A helical minibinder against a DUF4398 domain-containing protein

The starting design was an 89-residue minibinder that laid its second and third helices against a helical face of a DUF4398 domain-containing protein from Flavobacteriales. All structures and binding effects described here were computed, and none was measured.

Target sequence: MKKRNLFLGLTLISLVFASCKDENVANAEKTVDSYVAFVDSVVAIDSLEVRTNWSTIDASYQAKVGEAEVALENLKEKEAAQGKIDAGKAKYDAFKAQIEAELEAAAVDSTAVSTDSTAVAQ

Starting binder sequence: GKVKELINEIIKYLKELEKLIEENPDDPVAEQIASIIEMIKQKLEKIKNDDDDDEETEKKLKKWLRIAKRLLKMYKSYLKEKKRKKSNQ

A model of the two together, with the target as the first chain:
């Protein structure tokens, strides 16, 4: 293996060392790991707080998983990263089903606030 | 060919997303989508510069097209819900 001439004095900052690495691969792995961390964070949030902000949280998730899916195409070992994305999807889908069931149950329990539901639906 | 058509179609959806994002500049979901738009644009530019026209490239572009369509549909729905909640306050 030859040493890289890019390590000359003009490259004393470690940016040249990063060029020995596939930067797209490192960024894609970081993006997939960020997606996994996002899912783990969301499922740990108190369900009342999640329900209050549900549309924003679910929209943020859809953006985050989309980002991970685009990044995935840069990976050489796509199957491992796809596995992480699939596990995150399964975890989030179960959580989403739970939150949406709680929202439905809350609507039933608050029939006196059906006017609030009617106003939102309008 | 087919690659050029796919790129143009993806750009169409990205431009529509950008228009909606500009109308909602302080929305954190908009910031996330803007990041994805830039990532897809960089990938499209590389494909255009390399003039790749093979089946693997078509598969990537079809996937990115599906993602762009899904994001646009989701973001429109999210914005409708946001407006509905605001008008009911």
């Amino acid at each position: 293996m030859k040493k890289r001439n890019l390590f000359l004095g003009l490259t004393l900052i470690s940016l040249v060392f990063a060029s020995c690495k596939d930067e797209n691969v490192a960024n894609a792995e970081k993006t997939v790991d960020s997606y996994v961390a996002f899912v783990d964070s969301v499922v740990a949030i108190d369900s009342l707080e999640v329900r209050t902000n549900w549309s924003t949280i679910d929209a943020s998730y859809q953006a985050k998983v989309g980002e991970a899916e685009v990044a995935l195409e840069n990976l050489k070992e796509k199957e491992a990263a796809q596995g992480k994305i699939d596990a995150g999807k399964a975890k989030y889908d179960a959580f989403k089903a739970q939150i949406e069931a709680e929202l439905e149950a809350a609507a039933v329990d608050s029939t006196a606030v059906s006017t609030d539901s009617t106003a939102v639906a309008q | 060919g087919k690659v050029k058509e796919l790129i143009n179609e993806i750009i169409k959806y990205l431009k529509e997303l950008e228009k909606l994002i500009e109308e909602n500049p302080d929305d954190p979901v908009a910031e996330q989508i803007a990041s994805i738009i830039e990532m897809i644009k960089q990938k499209l530019e590389k494909i255009k510069n390399d003039d790749d026209d093979d089946e693997e490239t078509e598969k990537k572009l079809k996937k990115w097209l599906r993602i762009a369509k899904r994001l646009l549909k989701m973001y429109k729905s999210y914005l409708k819900e946001k407006k509905r909640k605001k008008s009911n306050q």

The bound face ran from target S55 to N74. Binder V29, Q32, M74 and Y78 covered the end around target A59, binder I36 lay against A63 and E67, and binder M39, I40, K43, W64 and I67 surrounded target V70. Binder R70 and K63 formed salt bridges with target E69 and E73. Each trial edited the best binder so far, the working design, and was compared with it.

The K60H variant seemed, by prediction, to have lower affinity than the starting design. Binder K60 had only grazed target E73, and with histidine there the complex could not be placed reliably. A long, positive side chain may have suited this acidic neighbourhood better than a short, mostly neutral ring.

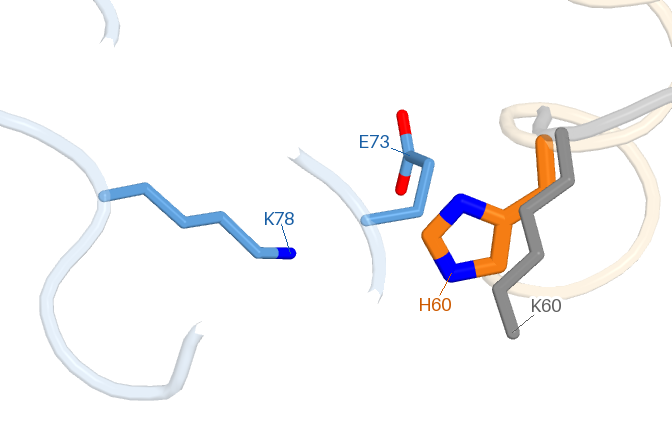
K60H near target E73 and K78, with the old side chain in gray, the new one in orange and target residues in blue. These views use one predicted model apiece and draw its polar contacts as dashes; a bond that most other predictions lack is treated as absent in the text.

In the computational screen, K46Q, I67V and E81R together were predicted to weaken binding, and no dependable pose emerged. Binder K46 had made no steady contact and E81 had just brushed target S55, whereas I67 had rested against target E69 and V70. Shortening I67 was a plausible cause, but the edits were not separated.

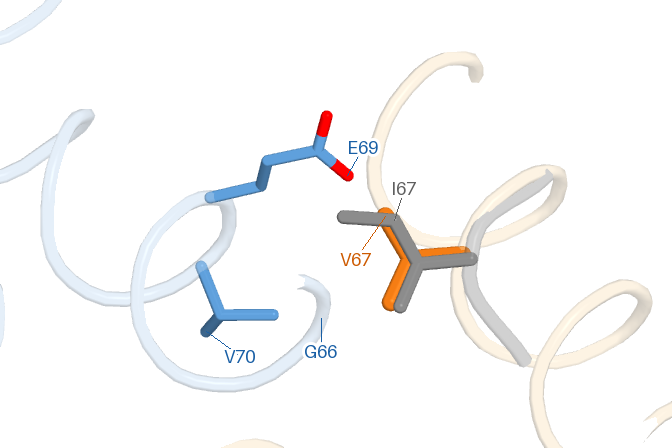
I67V with target G66, E69 and V70, the variant laid onto the earlier design's pose.

K43E, K63R and E81L left the binder's predicted hold looser, with its position uncertain. Binder K43 had touched target V70 and hydrogen-bonded to N74, while K63 had paired with target E73. Arginine preserved that positive charge, but glutamate at 43 brought a negative one toward an already acidic face. Any of the three edits could have contributed.

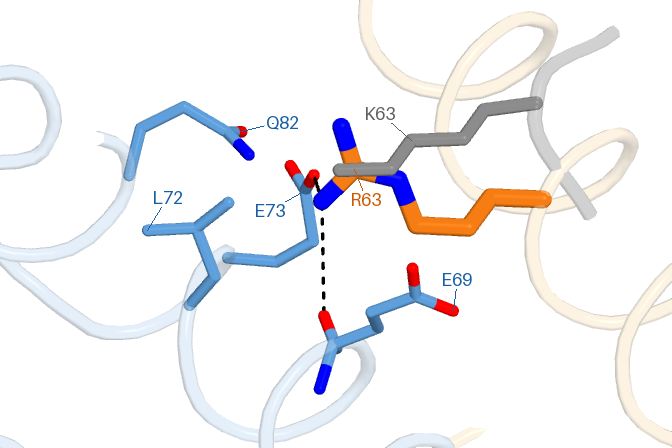
K63R with target E69, L72, E73 and Q82.

Under K60L, L71F and Y78E, modelled binding was worse and the pose unresolved. Binder K60 and L71 had made only glancing contacts, L71 with target Q62 and A63, but Y78 had spread across target S55, T56 and A59. Glutamate would cover those small residues poorly, although the lost lysine or the bulkier residue at 71 may also have mattered.

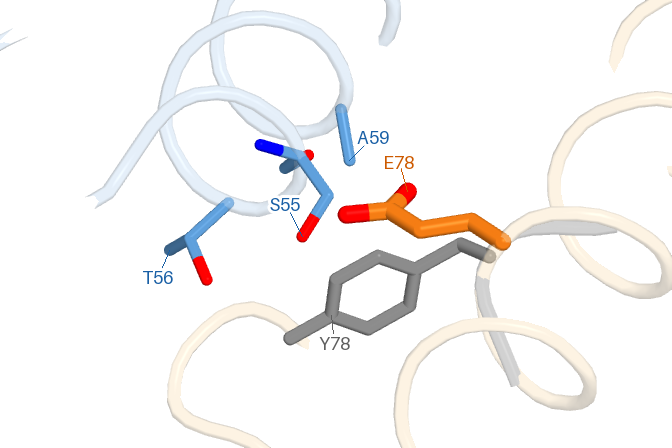
Y78E with target S55, T56 and A59, the variant laid onto the earlier design's pose.

The next trial examined I67T alone. Predicted binding was diminished, and no trustworthy arrangement was found. Threonine is branched like isoleucine, but is smaller and carries a hydroxyl. The patch formed by target V70 and the stem of E69 apparently preferred a full hydrocarbon side chain, a reading consistent with the earlier valine variant.

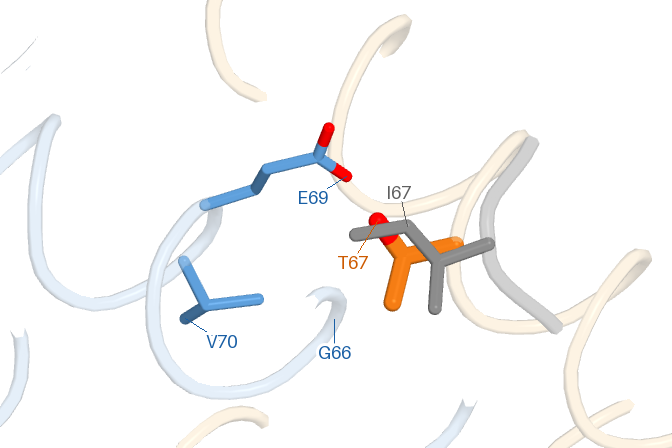
I67T with target G66, E69 and V70.

For Y78S, the computed verdict was an impaired binder, again without a settled pose. Serine kept a hydroxyl but lacked the ring that had reached over target S55, T56 and A59. This single edit suggested that the breadth of the tyrosine helped secure that end of the interface.

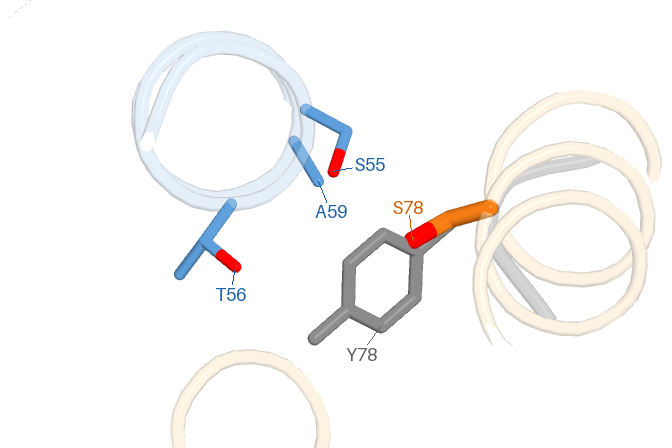
Y78S with target S55, T56 and A59, the variant laid onto the earlier design's pose.

The E81Q variant appeared to have about the same predicted affinity as the working design. Glutamine settled against target S55, which glutamate had scarcely reached. Neither the closer contact nor the loss of charge seemed to count for much at this edge, and the edit was not kept.

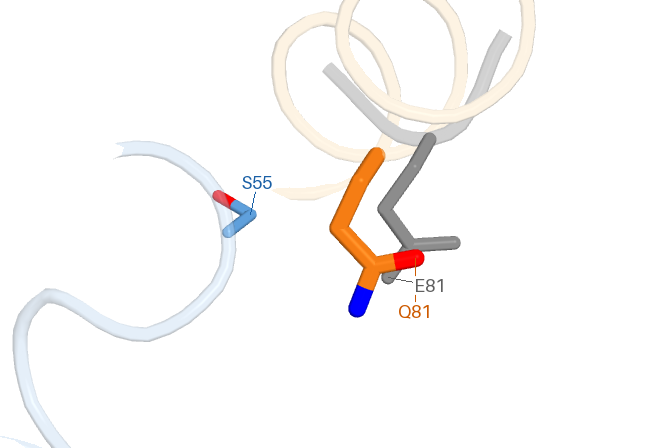
E81Q beside target S55.

The screen predicted that I33E would weaken binding, and it gave no reliable pose. Binder I33 had only skimmed target A63, so lost contact explained little. A charge at this hydrophobic position may have been costly to bury or may have disturbed the binder's own packing.

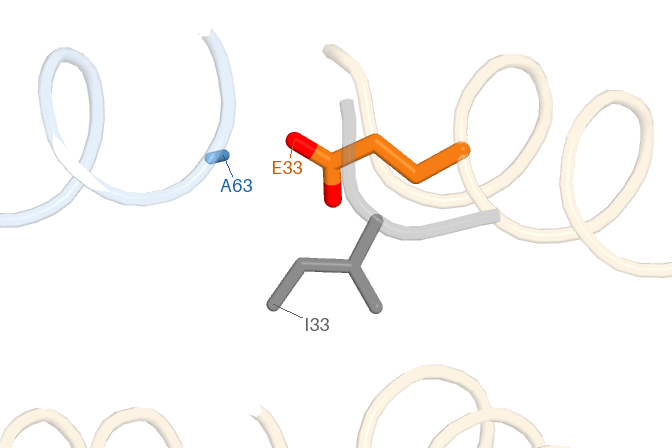
I33E near target A63, the variant laid onto the earlier design's pose.

K60Y, E81A and N88Y loosened the computed hold and left the docking uncertain. Binder K60 and E81 had been marginal contacts and N88 had no steady one, so the contacts offered no clear explanation. Like the other variants lacking K60, this one gave up a positive charge near target E73.

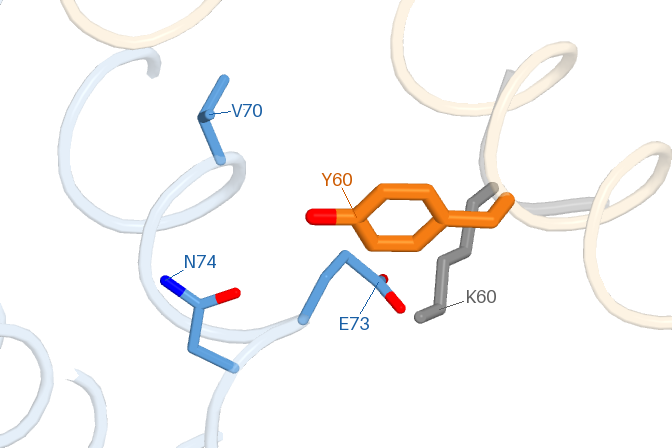
K60Y with target V70, E73 and N74, the variant laid onto the earlier design's pose.

With K43E, R70L and E81I, predicted binding was worse, and the binder had no well-defined placement. Leucine could not replace the salt bridge from binder R70 to target E69, and glutamate again reversed the charge beside target N74. Both changes plausibly made the binder less suited to an acidic surface, though neither was isolated.

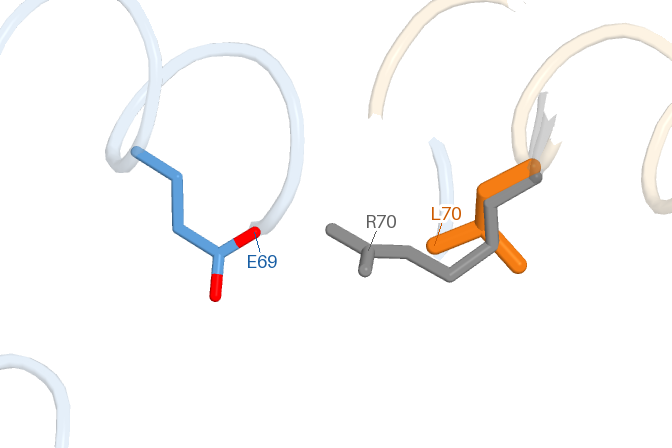
R70L beside target E69, the variant laid onto the earlier design's pose.

S35N, I36H and K43Q were examined together. They diminished modelled binding and yielded no convincing pose. Binder S35 had lightly touched target E67, I36 had fitted against A63 and E67, and K43 had bonded to N74. A polar ring at 36 may have sat badly against the target helix, but this trial could not assign the loss.

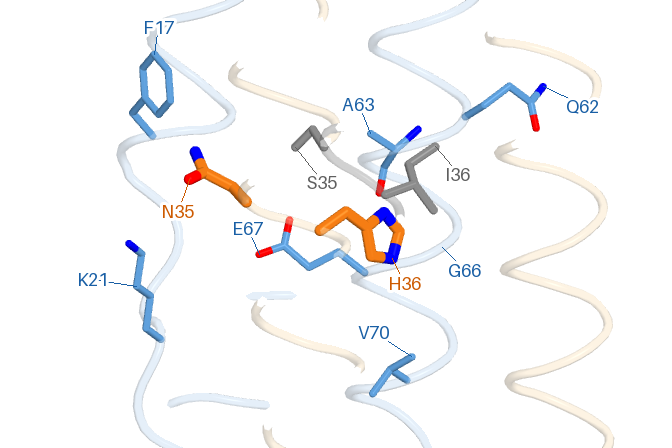
I36H and S35N with target F17, K21, Q62, A63, G66, E67 and V70.

The computed verdict on S35R was an improved binder, and it became the working design. Arginine, like serine before it, made only faint contact with target E67, so no new close interaction accounted for the gain. Attraction between its positive charge and the nearby glutamate was a reasonable inference.

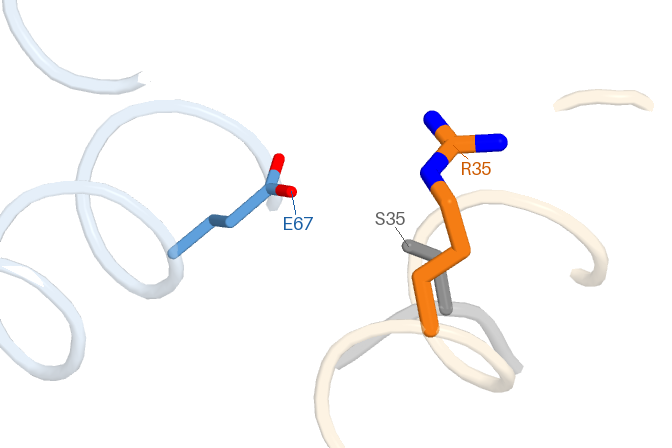
S35R beside target E67.

The K63F variant seemed to have far lower affinity in the prediction. In the working design, binder K63 had lain along target E69, hydrogen-bonded to its backbone and formed a salt bridge with E73. Phenylalanine still touched both glutamates but could make neither polar bond, which probably explained much of the loss. Binder R35 also came close to the like charge of target K64.

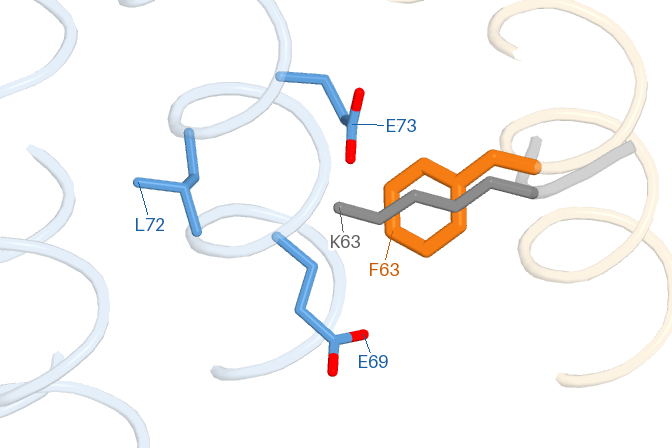
K63F with target E69, L72 and E73.

On its own, K43Q was predicted to strengthen binding, and it was carried forward. Glutamine gave up the lysine's contact with target V70 but kept the hydrogen bond to N74, so a neutral amide apparently sufficed. The contacts did not show why it was better. The result did make S35N or I36H the likelier source of the earlier combined loss.

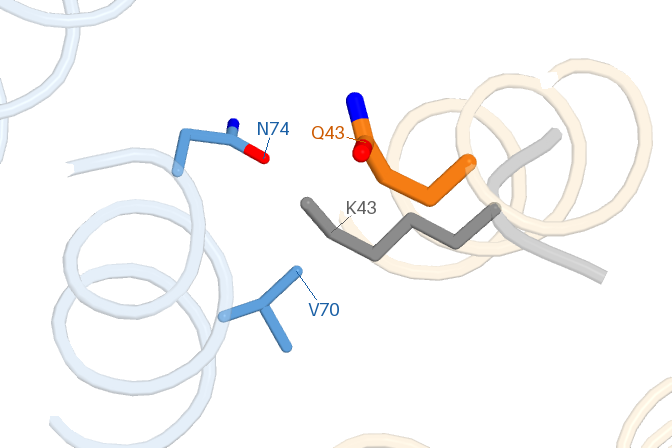
K43Q with target V70 and N74.

I40V left the modelled hold tighter and joined the working design. Valine met target V70 just as isoleucine had, while binder K63 lost its packing against target E69. No added contact explained the improvement, though a smaller side chain may have let the helices settle more comfortably around V70.

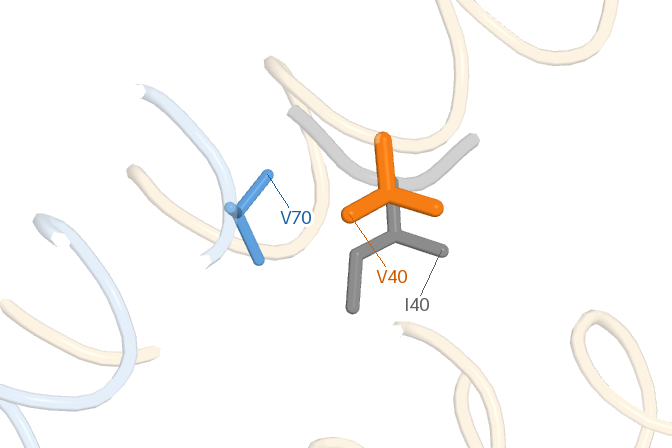
I40V beside target V70.

Under Q32I, predicted binding was better, and the edit was retained. Binder Q32 had hydrogen-bonded to both the side chain and backbone of target S60. Isoleucine gave up those bonds, kept contact with S60 and A63, and reached K64 as well. Broader nonpolar contact seemed worth more here than hydrogen bonds that water could also supply.

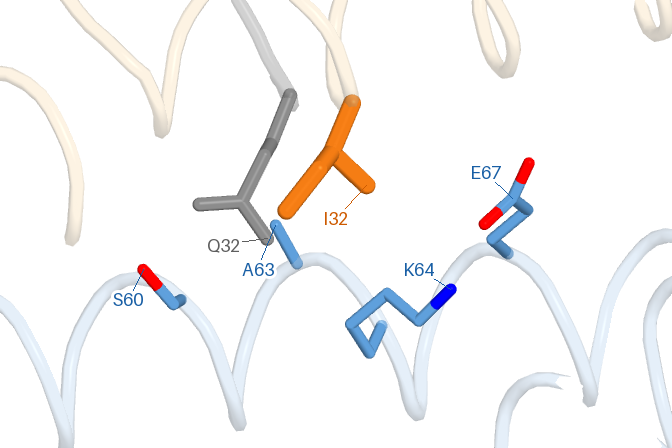
Q32I with target S60, A63, K64 and E67.

M74E was examined next, and computed binding was greatly diminished. Binder M74 had covered target A59 and Q62, whereas glutamate touched only Q62. Losing the alanine contact while placing a charge beside that small nonpolar surface probably made the exchange so costly.

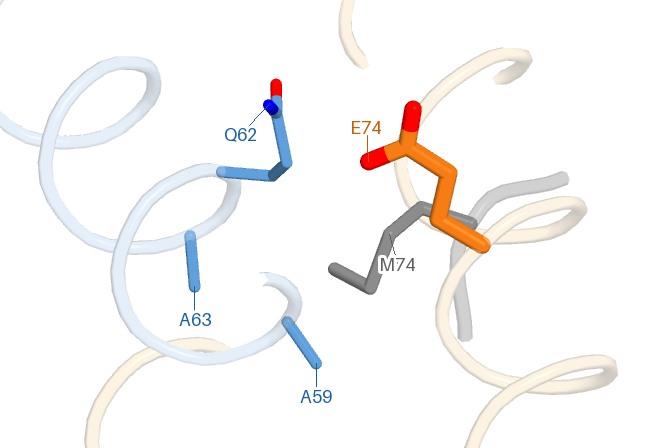
M74E with target A59, Q62 and A63.

For I36W, the predicted verdict was a severely impaired binder. Tryptophan left target A63, lay against G66, E67 and V70, and hydrogen-bonded to the backbone of G66. Binder M39 gained contact with target E67, but binder Q43, K63 and I67 lost their packing against target N74, E73 and E69, respectively. The large ring seemed to have won its own contacts by wedging other parts of the interface apart.

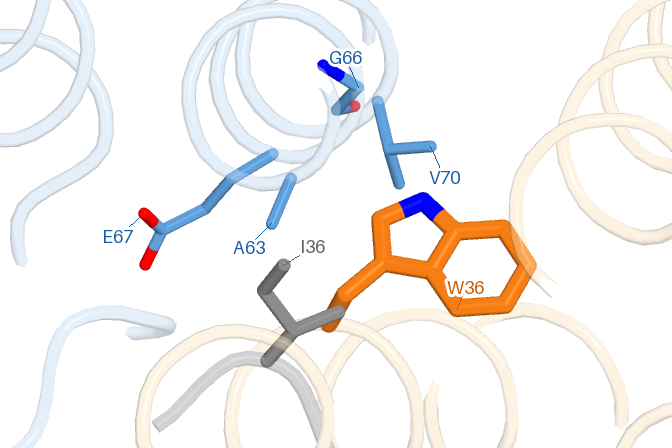
I36W with target A63, G66, E67 and V70.

The variant combining I36V, M39L and W64F appeared to have higher predicted affinity, and all three edits were kept. Binder V36 retained target E67 but lost A63, L39 retained V70 but lost A71, and F64 met V70 and E73 as tryptophan had. Meanwhile, binder K63 regained its packing and backbone hydrogen bond with target E69. More compact side chains may have allowed closer seating, but no single edit could be credited.

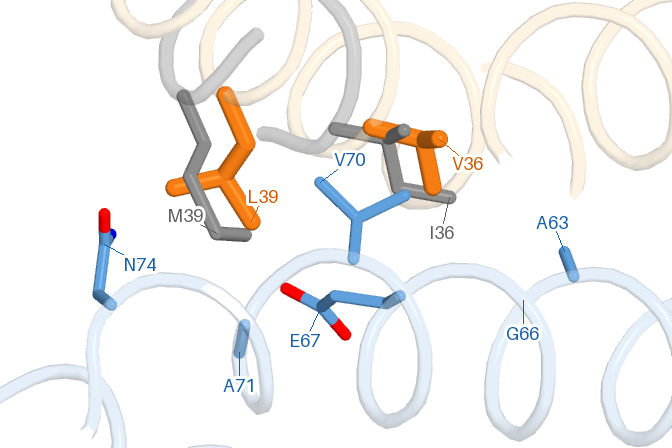
M39L and I36V with target A63, G66, E67, V70, A71 and N74.

That variant was the best design overall. It carried Q32I, S35R, I36V, M39L, I40V, K43Q and W64F, and was predicted to bind far better than the start, with a confidently modelled interface. In it, binder R35 formed a salt bridge with target E67 while remaining near the like charge of K64, and binder Y78 hydrogen-bonded to target T56.

Final binder sequence: GKVKELINEIIKYLKELEKLIEENPDDPVAEIIARVIELVKQQLEKIKNDDDDDEETEKKLKKFLRIAKRLLKMYKSYLKEKKRKKSNQ

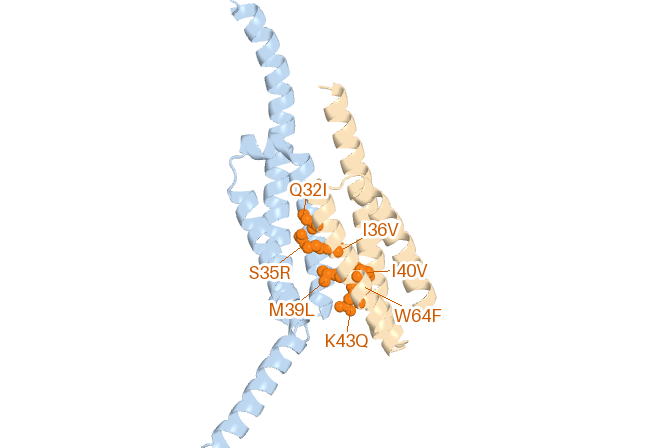
The whole final complex, with the target in pale blue, the binder in pale orange and the side chains that differ from the start as orange spheres.

The predictions favored a closely fitted nonpolar centre. Target V70 was best surrounded by binder L39, V40, F64 and I67, with a compact aliphatic residue nearby at 36. Toward the other end, the small target residues from S55 to A63 were well served by isoleucine at binder 32, methionine at 74 and the broad tyrosine at 78. The target's glutamates favored positive partners, with binder R35 facing E67, R70 facing E69, and K63 and K60 facing E73, although R70 was never edited alone. Target N74 was suited by a neutral hydrogen-bonding glutamine at binder 43.

The predictions argued against a bulky ring at binder 36, negative charge at 33 or 74, a small polar residue at 67 or 78, and replacing the lysines at 60 and 63 with uncharged rings. On this target, they favored side chains that fitted without crowding their neighbours over those that simply touched more surface.